User: What chemical problem does a binder face on Cmr5, the CRISPR type III-B/RAMP module-associated protein from Thermobifida?

Reply: The site is largely helical and mixes nonpolar side chains with charged ones, so a binder must cover greasy surface without stranding charges away from water. Every structure and binding outcome here is computed, not measured.

User: The target sequence is: MAERVDQQMAAQAEKVIGPLVTDPQLAQRIRTRMRQFPMRLRSSGLVAAFAFAESKSGSADPLEQAYSRLCKAIIEHAAKRKLLPGLTPQSTPREFLDVLTKADLPTHSRLSAEIDLLAGWLSRIAEARYGKLAAAATEHANQENPGESADSDTGEERE

The starting 64-residue minibinder is: SDDEEFDREWEELLAQLDDEDFRILAKVALEFVEAAKKNGTFDEREFFRAVKRRIREDRRRRRR

Backbone model:
């Protein structure tokens, strides 16, 4: 059912983004990358978009981790949906690209269509997380000026 | 401009890929990812140029 696949994609997108979104500045950077990926997918194709993401993946910082999680989510989705023969959810990015060297165009087209939907969920969830943290940061910053708040309450200058 | 011409050429190439061309695209992608892991840079323009060159060379070899 289309509803079940959407639930799986949404859960995967939360798994990619949720653990990394710890502050509004990082959330903004992750949001930017999650918005760029579907644009790259549409303009350059799945192979080029995946290769770019994998080239930026790693463990050194949260942005590298975001790309690593993105690549892992693509591989897991393709394996669970059985979109590529010989792929498992534990396959490496190198193994994923190697399997693509043997795929035909109809298989690639089906995979690309499903990954475009997953990228949409990633973009939506990254946007929502950024919006929530940005709003909270604004309210927190107002509370972190106790002198100004105290000035307002104590009636010093009215400031 | 060079950016607009590059984008148009890449779009034309993608629209015309056959199965063998696509396999070349994927092989070049694997090579570039491995190089980027060592050298830290994935240059998309150089990637697309390498793909185009390899596809053209492969097509010429097949016709001999």
């Amino acid at each position: 059912m289309a509803e079940r696949v959407d639930q799986q994609m949404a859960a995967q997108a939360e798994k990619v983004i949720g653990p990394l979104v710890t502050d509004p500045q990082l959330a903004q950077r992750i949001r930017t990358r999650m918005r760029q990926f579907p644009m790259r997918l549409r303009s350059s194709g799945l192979v080029a978009a995946f290769a770019f993401a994998e080239s930026k993946s790693g463990s050194a910082d949260p942005l590298e981790q975001a790309y690593s999680r993105l690549c892992k989510a693509i591989i897991e989705h393709a394996a669970k949906r059985k979109l590529l023969p010989g792929l498992t959810p534990q396959s490496t990015p190198r193994e994923f690209l190697d399997v693509l060297t043997k795929a035909d165009l109809p298989t690639h087209s089906r995979l690309s269509a499903e990954i475009d939907l997953l990228a949409g969920w990633l973009s939506r969830i990254a946007e929502a997380r950024y919006g929530k943290l940005a709003a909270a940061a604004t309210e927190h910053a107002n509370q972190e000026n106790p002198g100004e708040s105290a000035d307002s309450d104590t009636g010093e200058e009215r400031e | 401009s060079d950016d607009e011409e590059f984008d148009r050429e890449w779009e034309e190439l993608l629209a015309q890929l056959d199965d063998e061309d696509f396999r070349i695209l994927a092989k070049v992608a694997l090579e570039f990812v491995e190089a980027a892991k060592k050298n830290g840079t994935f240059d998309e323009r150089e990637f697309f140029r390498a793909v185009k060159r390899r596809i053209r060379e492969d097509r010429r070899r097949r016709r001999r």

Are the binder changes p.Phe22Leu and p.Val33Phe together predicted to strengthen or weaken binding?

Reply: They are predicted to weaken it greatly, leaving no reliable pose. In the starting design, Phe22 lies against target Val47, Leu100, Leu105 and His108, and Val33 against target Ala51, Glu54 and Leu97. Leucine may underfill one site or phenylalanine crowd the other, but this candidate cannot tell us which.

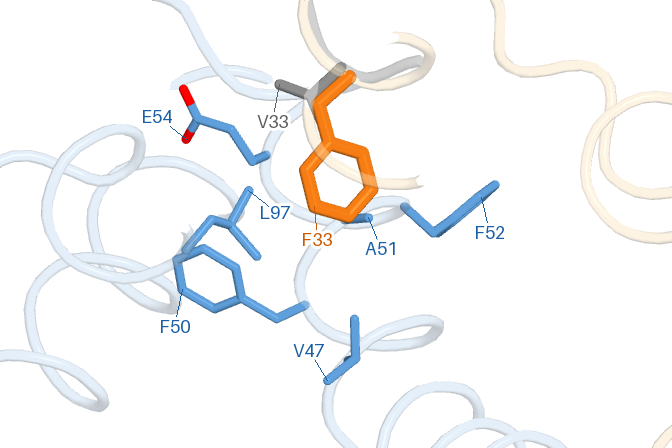
The p.Val33Phe change laid onto the starting pose near target Ala51, Glu54 and Leu97, with the old side chain gray, the new orange and target residues blue. These views use one predicted model apiece and draw its polar contacts as dashes; the description keeps to bonds found in a majority of the models.

User: True or false: p.Lys27Arg with p.Glu34Asp strengthens binding.

Reply: True, predicted binding improves greatly, and this becomes the working design. Both changes, in helix 2, keep their charge and partner: Arg27 touches target Thr101, and Asp34 forms a salt bridge with target Arg94. Elsewhere, binder Asp7, Trp10 and Arg23 gain contacts, suggesting better overall seating, though neither change can be credited alone.

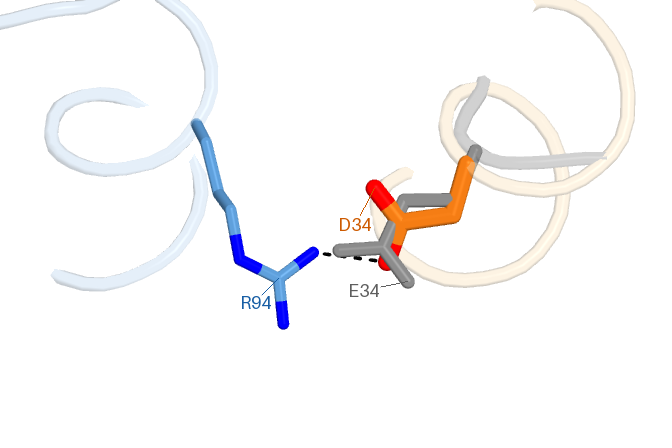
The p.Glu34Asp change beside target Arg94.

User: Tell me whether p.Leu30Ile affects binding.

Reply: It seems to: predicted binding improves, and Ile30 joins the working design. Like leucine, it meets target Arg94 and Leu97, but it also reaches Asp98, while binder Val33 loses touch with target Leu97. Branching nearer the backbone may fit this patch better.

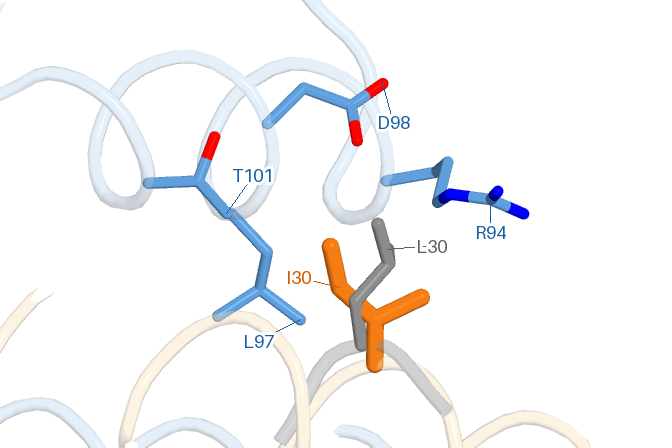
The p.Leu30Ile change with target Arg94, Leu97, Asp98 and Thr101.

User: Is p.Phe22Asp with p.Ile30Met a gain-of-affinity pair?

Reply: No, predicted affinity falls sharply, and no dependable pose emerges. Aspartate replaces the ring against target Leu105 and His108 with a charge that is costly to bury, while flexible methionine replaces the branched Ile30. Either could be responsible.

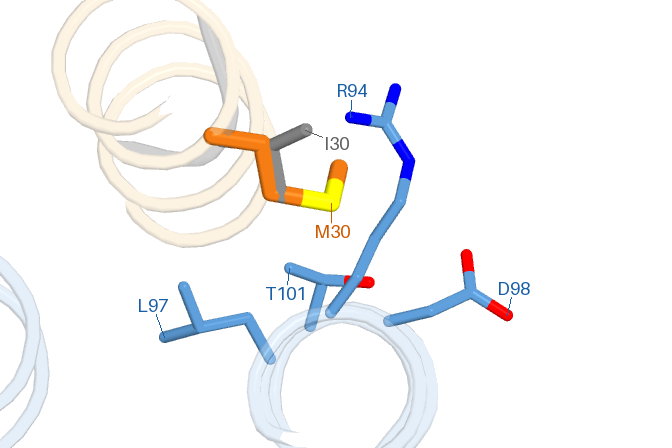
The p.Ile30Met change with target Arg94, Leu97, Asp98 and Thr101.

User: After p.Leu25Tyr and p.Asp43Ser, how well does the binder bind?

Reply: Better than before, by prediction, and both enter the working design. Leu25 touches only target Val47; tyrosine adds Ala48 and hydrogen-bonds to the backbone of target Ser44 and Ala48. Binder Ser43, in a loop, grazes target Glu159, where aspartate has no steady contact. Binder Asp3, Phe6 and Asp7 also engage target Arg158. Tyrosine's ring and hydroxyl offer a plausible explanation, but serine may contribute.

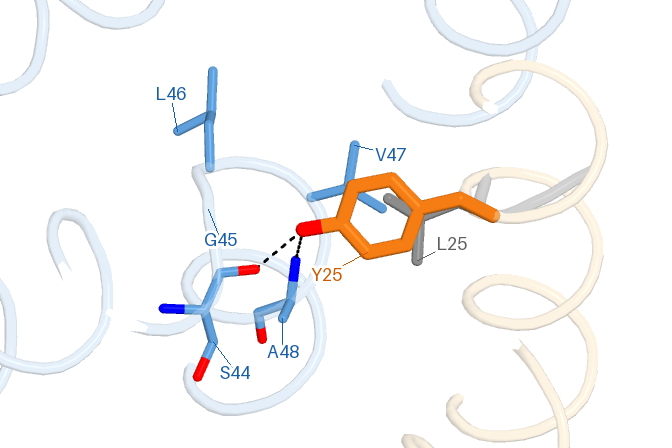
The p.Leu25Tyr change with target Ser44, Val47 and Ala48.

User: Explain what p.Phe6Tyr with p.Phe22Asn does to binding.

Reply: The pair severely impairs predicted binding. In helix 1, Tyr6 loses phenylalanine's contact with target Arg158. Asn22 still meets target Leu105 and His108, even hydrogen-bonding to the histidine, but offers far less nonpolar surface. That may be a poor trade, although the two effects cannot be separated.

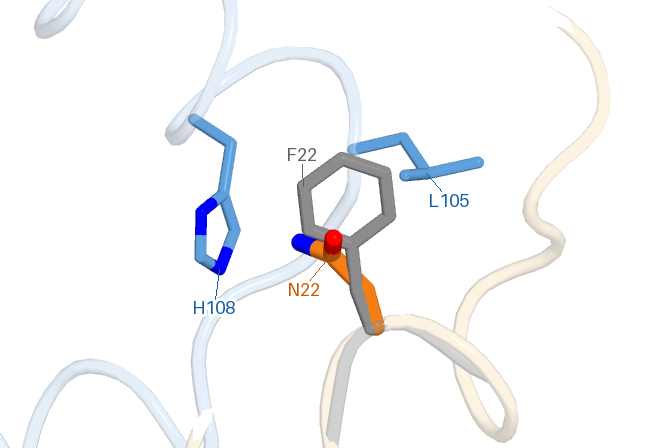
The p.Phe22Asn change with target Leu105 and His108.

User: Is p.Tyr25Asn predicted to strengthen or weaken binding?

Reply: It is predicted to weaken it greatly. Asparagine keeps target Val47 but loses Ala48 and the backbone hydrogen bonds, and binder Trp10 also leaves target Ala48. This lone change suggests that polarity is not enough without tyrosine's reach and bulk.

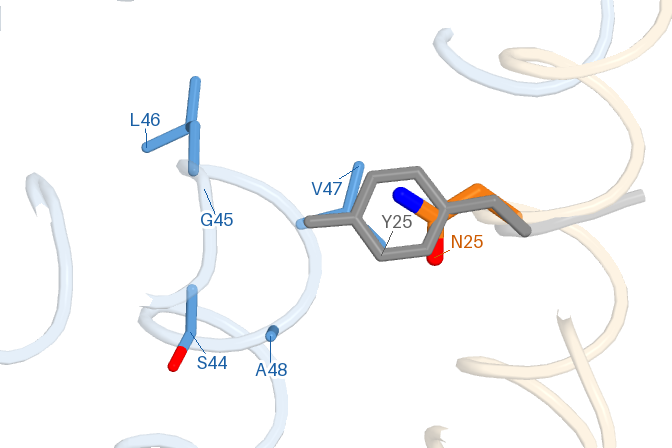
The p.Tyr25Asn change with target Ser44, Val47 and Ala48.

User: True or false: p.Ile30Leu with p.Glu44Gln strengthens binding.

Reply: False; predicted binding gets much weaker. Leu30 keeps isoleucine's partners. In helix 3, neutral Gln44 stays against target Phe52 but loses glutamate's salt bridges to target Arg40 and Arg158. The missing charge probably matters, though the reversal at position 30 may also cost something.

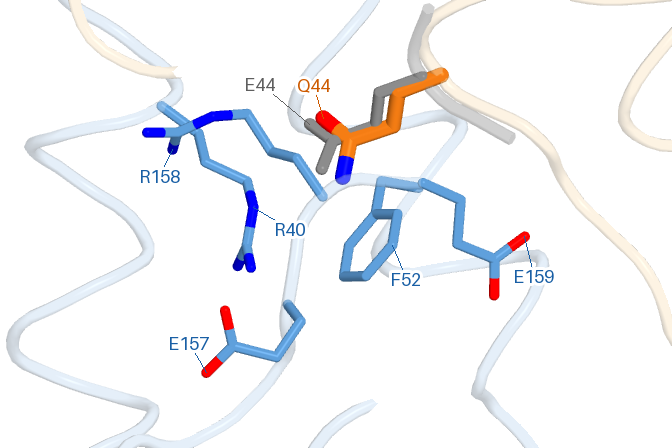
The p.Glu44Gln change with target Arg40, Phe52 and Arg158.

User: Tell me whether p.Asp3Tyr with p.Ser43Tyr affects binding.

Reply: It seems to: predicted binding weakens markedly. Neither tyrosine finds a steady partner, whereas Asp3 touches target Arg158 and binder Ser43 brushes target Glu159. Binder Phe6 and Asp7 also let go of target Arg158, suggesting that helix 1 loses its hold on the target's tail.

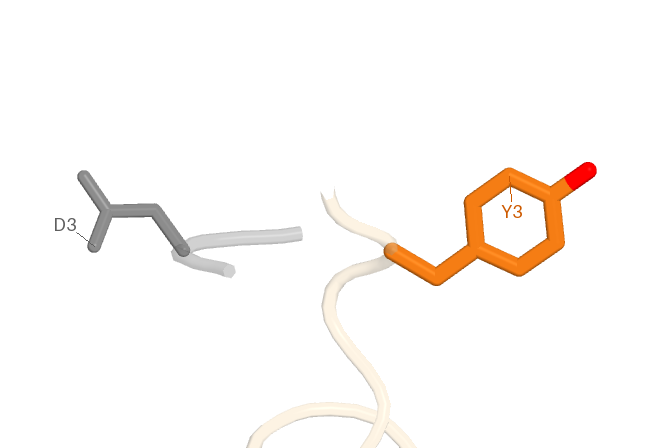
The p.Asp3Tyr change, with the old binder laid onto the new pose and no target residue close enough to draw.

User: Is p.Ile24Val with p.Tyr25Leu a gain-of-affinity pair?

Reply: No, it greatly reduces predicted affinity. Position 24 has no steady target contact with either side chain. Leu25 retains only target Val47, giving up Ala48 and the backbone hydrogen bonds. This again points to tyrosine, though valine could have an indirect effect.

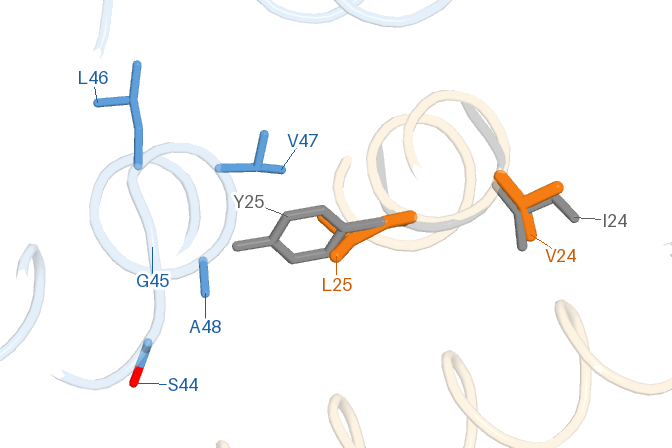
The p.Tyr25Leu and p.Ile24Val changes with target Ser44, Val47 and Ala48.

User: After p.Arg45Glu, how well does the binder bind?

Reply: Probably less well than before, according to the prediction. Arg45, in helix 3, rests against target Glu159, and their backbones share a hydrogen bond. Glutamate loses both interactions, plausibly through repulsion between like charges.

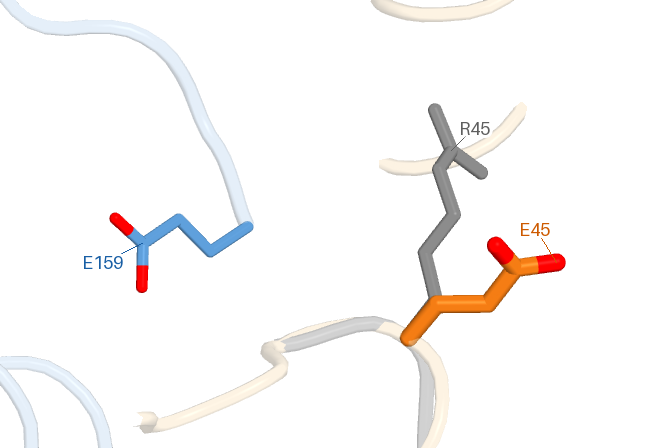
The p.Arg45Glu change beside target Glu159.

User: Explain what p.Glu11Asp does to binding.

Reply: It leaves predicted binding about the same, so the working design keeps Glu11. This helix 1 residue only skims target Arg42 and Ser43, and aspartate still skims the serine. Shortening such a peripheral side chain apparently matters little.

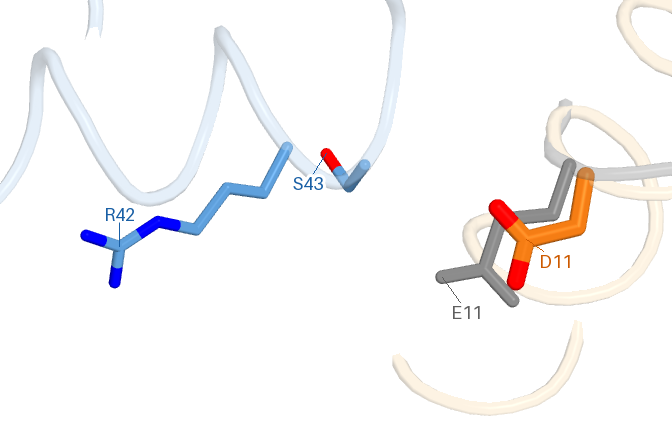
The p.Glu11Asp change with target Arg42 and Ser43.

User: Is p.Phe42Ile predicted to strengthen or weaken binding?

Reply: It is predicted to weaken it. From its loop, Phe42 covers target Ala51, Phe52 and Ser55, while isoleucine holds none of them steadily. Being nonpolar seems insufficient without the ring's length and flat face.

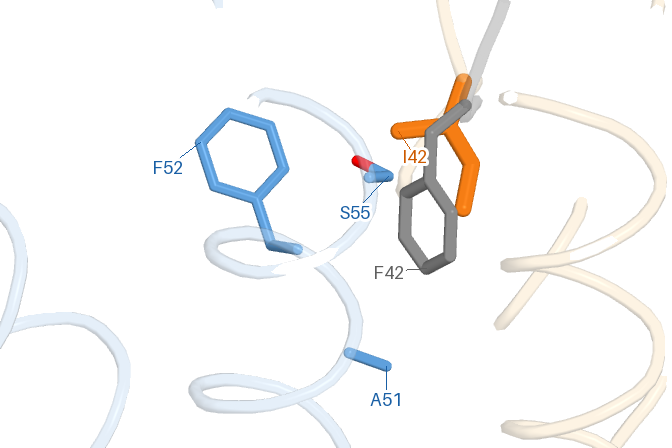
The p.Phe42Ile change with target Ala51, Phe52 and Ser55.

User: True or false: p.Asp19Glu with p.Ala29Ser strengthens binding.

Reply: False; predicted binding is essentially unchanged, and neither is kept. In helix 2, Glu19 preserves aspartate's contact with target Asp104 and its hydrogen bond to the backbone of target Leu105. Ser29, like alanine, only grazes target Val47 and Ala51, now brushing Leu97 too. These conservative changes appear tolerated together.

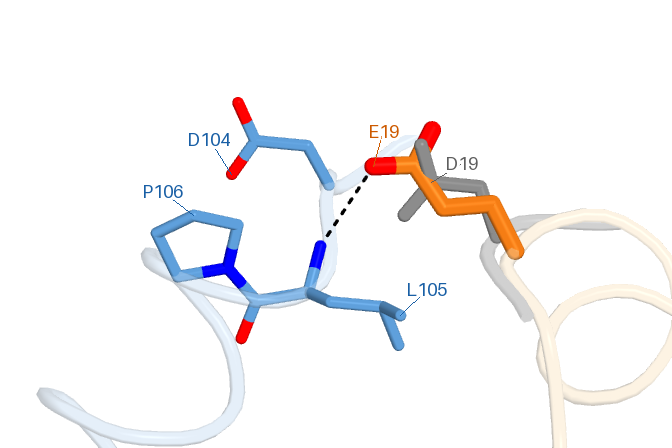
The p.Asp19Glu change with target Asp104, Leu105 and Pro106.

User: Tell me whether p.Arg27Ala with p.Phe42Leu affects binding.

Reply: It seems to: predicted binding weakens greatly. Ala27 scarcely reaches target Thr101, where arginine rests, and Leu42 loses target Ala51, Phe52 and Ser55, as isoleucine does. Both shrink an interface side chain, so both may contribute.

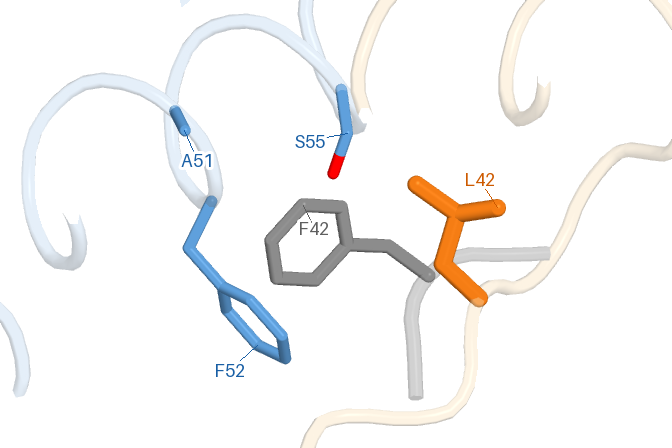
The p.Phe42Leu change with target Ala51, Phe52 and Ser55.

User: Is p.Leu17Gln with p.Ile30Leu a gain-of-affinity pair?

Reply: No, predicted affinity drops steeply. In a loop, Gln17 loses leucine's light touch on target Leu105. Leu30 keeps target Arg94 and Leu97 but loses Asp98, and helix 1 sheds contacts too. This fits the earlier preference for isoleucine, though these small local losses do not clearly explain so large a drop.

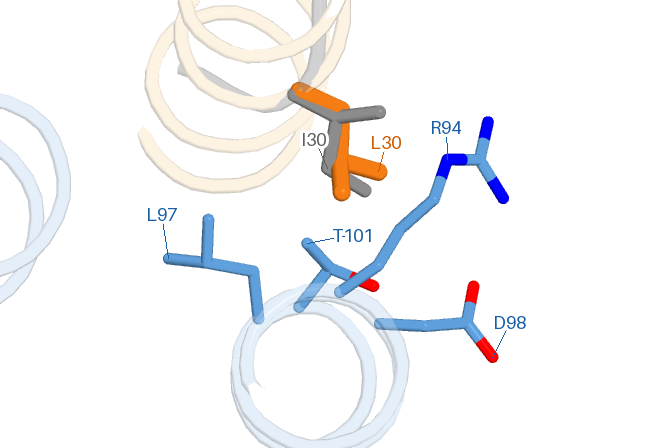
The p.Ile30Leu change with target Arg94, Leu97, Asp98 and Thr101.

User: After p.Glu44Ile, how well does the binder bind?

Reply: It is predicted to bind far less well. Isoleucine keeps target Phe52 but cannot form salt bridges with target Arg40 and Arg158, and binder Asp3 and Phe6 also lose that second arginine. Together with the glutamine candidate, this suggests that position 44 needs its negative charge.

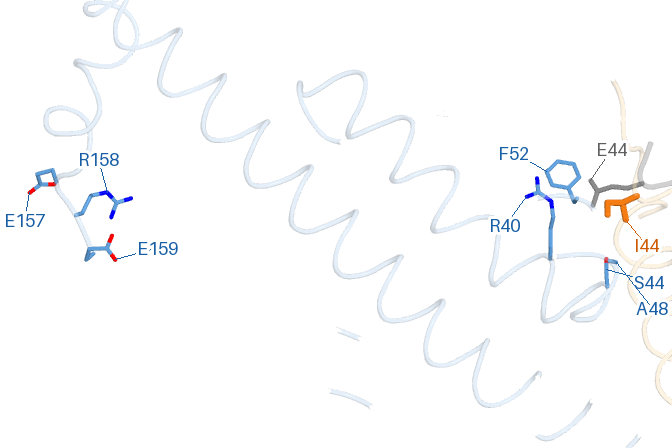
The p.Glu44Ile change with target Arg40, Phe52 and Arg158.

User: Which design is best overall?

Reply: The working design carrying p.Leu25Tyr, p.Lys27Arg, p.Leu30Ile, p.Glu34Asp and p.Asp43Ser. It is predicted to bind far better than the start, with a confidently modelled interface.

Its sequence is: SDDEEFDREWEELLAQLDDEDFRIYARVAIEFVDAAKKNGTFSEREFFRAVKRRIREDRRRRRR

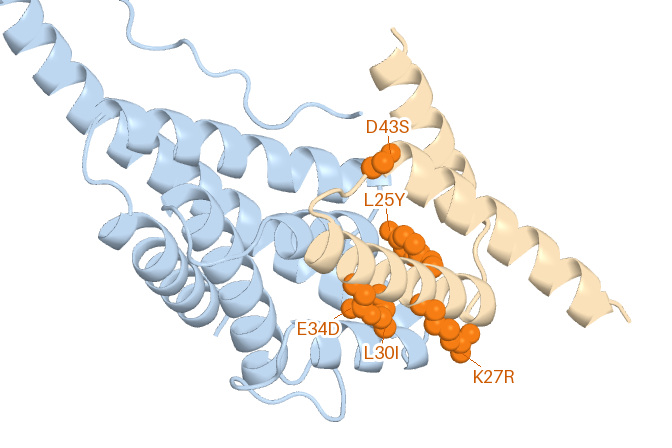
The final complex, with the target pale blue, the binder pale orange and side chains that differ from the start as orange spheres.

User: What does this target want from a binder?

Reply: The predictions favor a nonpolar center flanked by matched charges. The clearest preferences are binder Tyr25, reaching the backbone of target Ser44 and Ala48; Ile30, against target Leu97 and Asp98; and Phe42, covering target Phe52. Binder Phe22 also looks worth keeping against target Leu105 and His108, though it is never changed alone. Binder Trp10 lies against target Ser44 and Ala48, with no alternatives tried.

Around these, the predictions favor binder Glu44 bridging target Arg40 and Arg158, Arg45 beside target Glu159, and helix 1 engaging target Arg158. Binder Arg27 and Asp34, facing target Thr101 and Arg94, are supported as a pair. Binder positions 11, 19 and 29 appear to accept conservative changes. The predictions argue against shrinking the rings at binder positions 22, 25 and 42, removing the charge at 44, or reversing it at 45.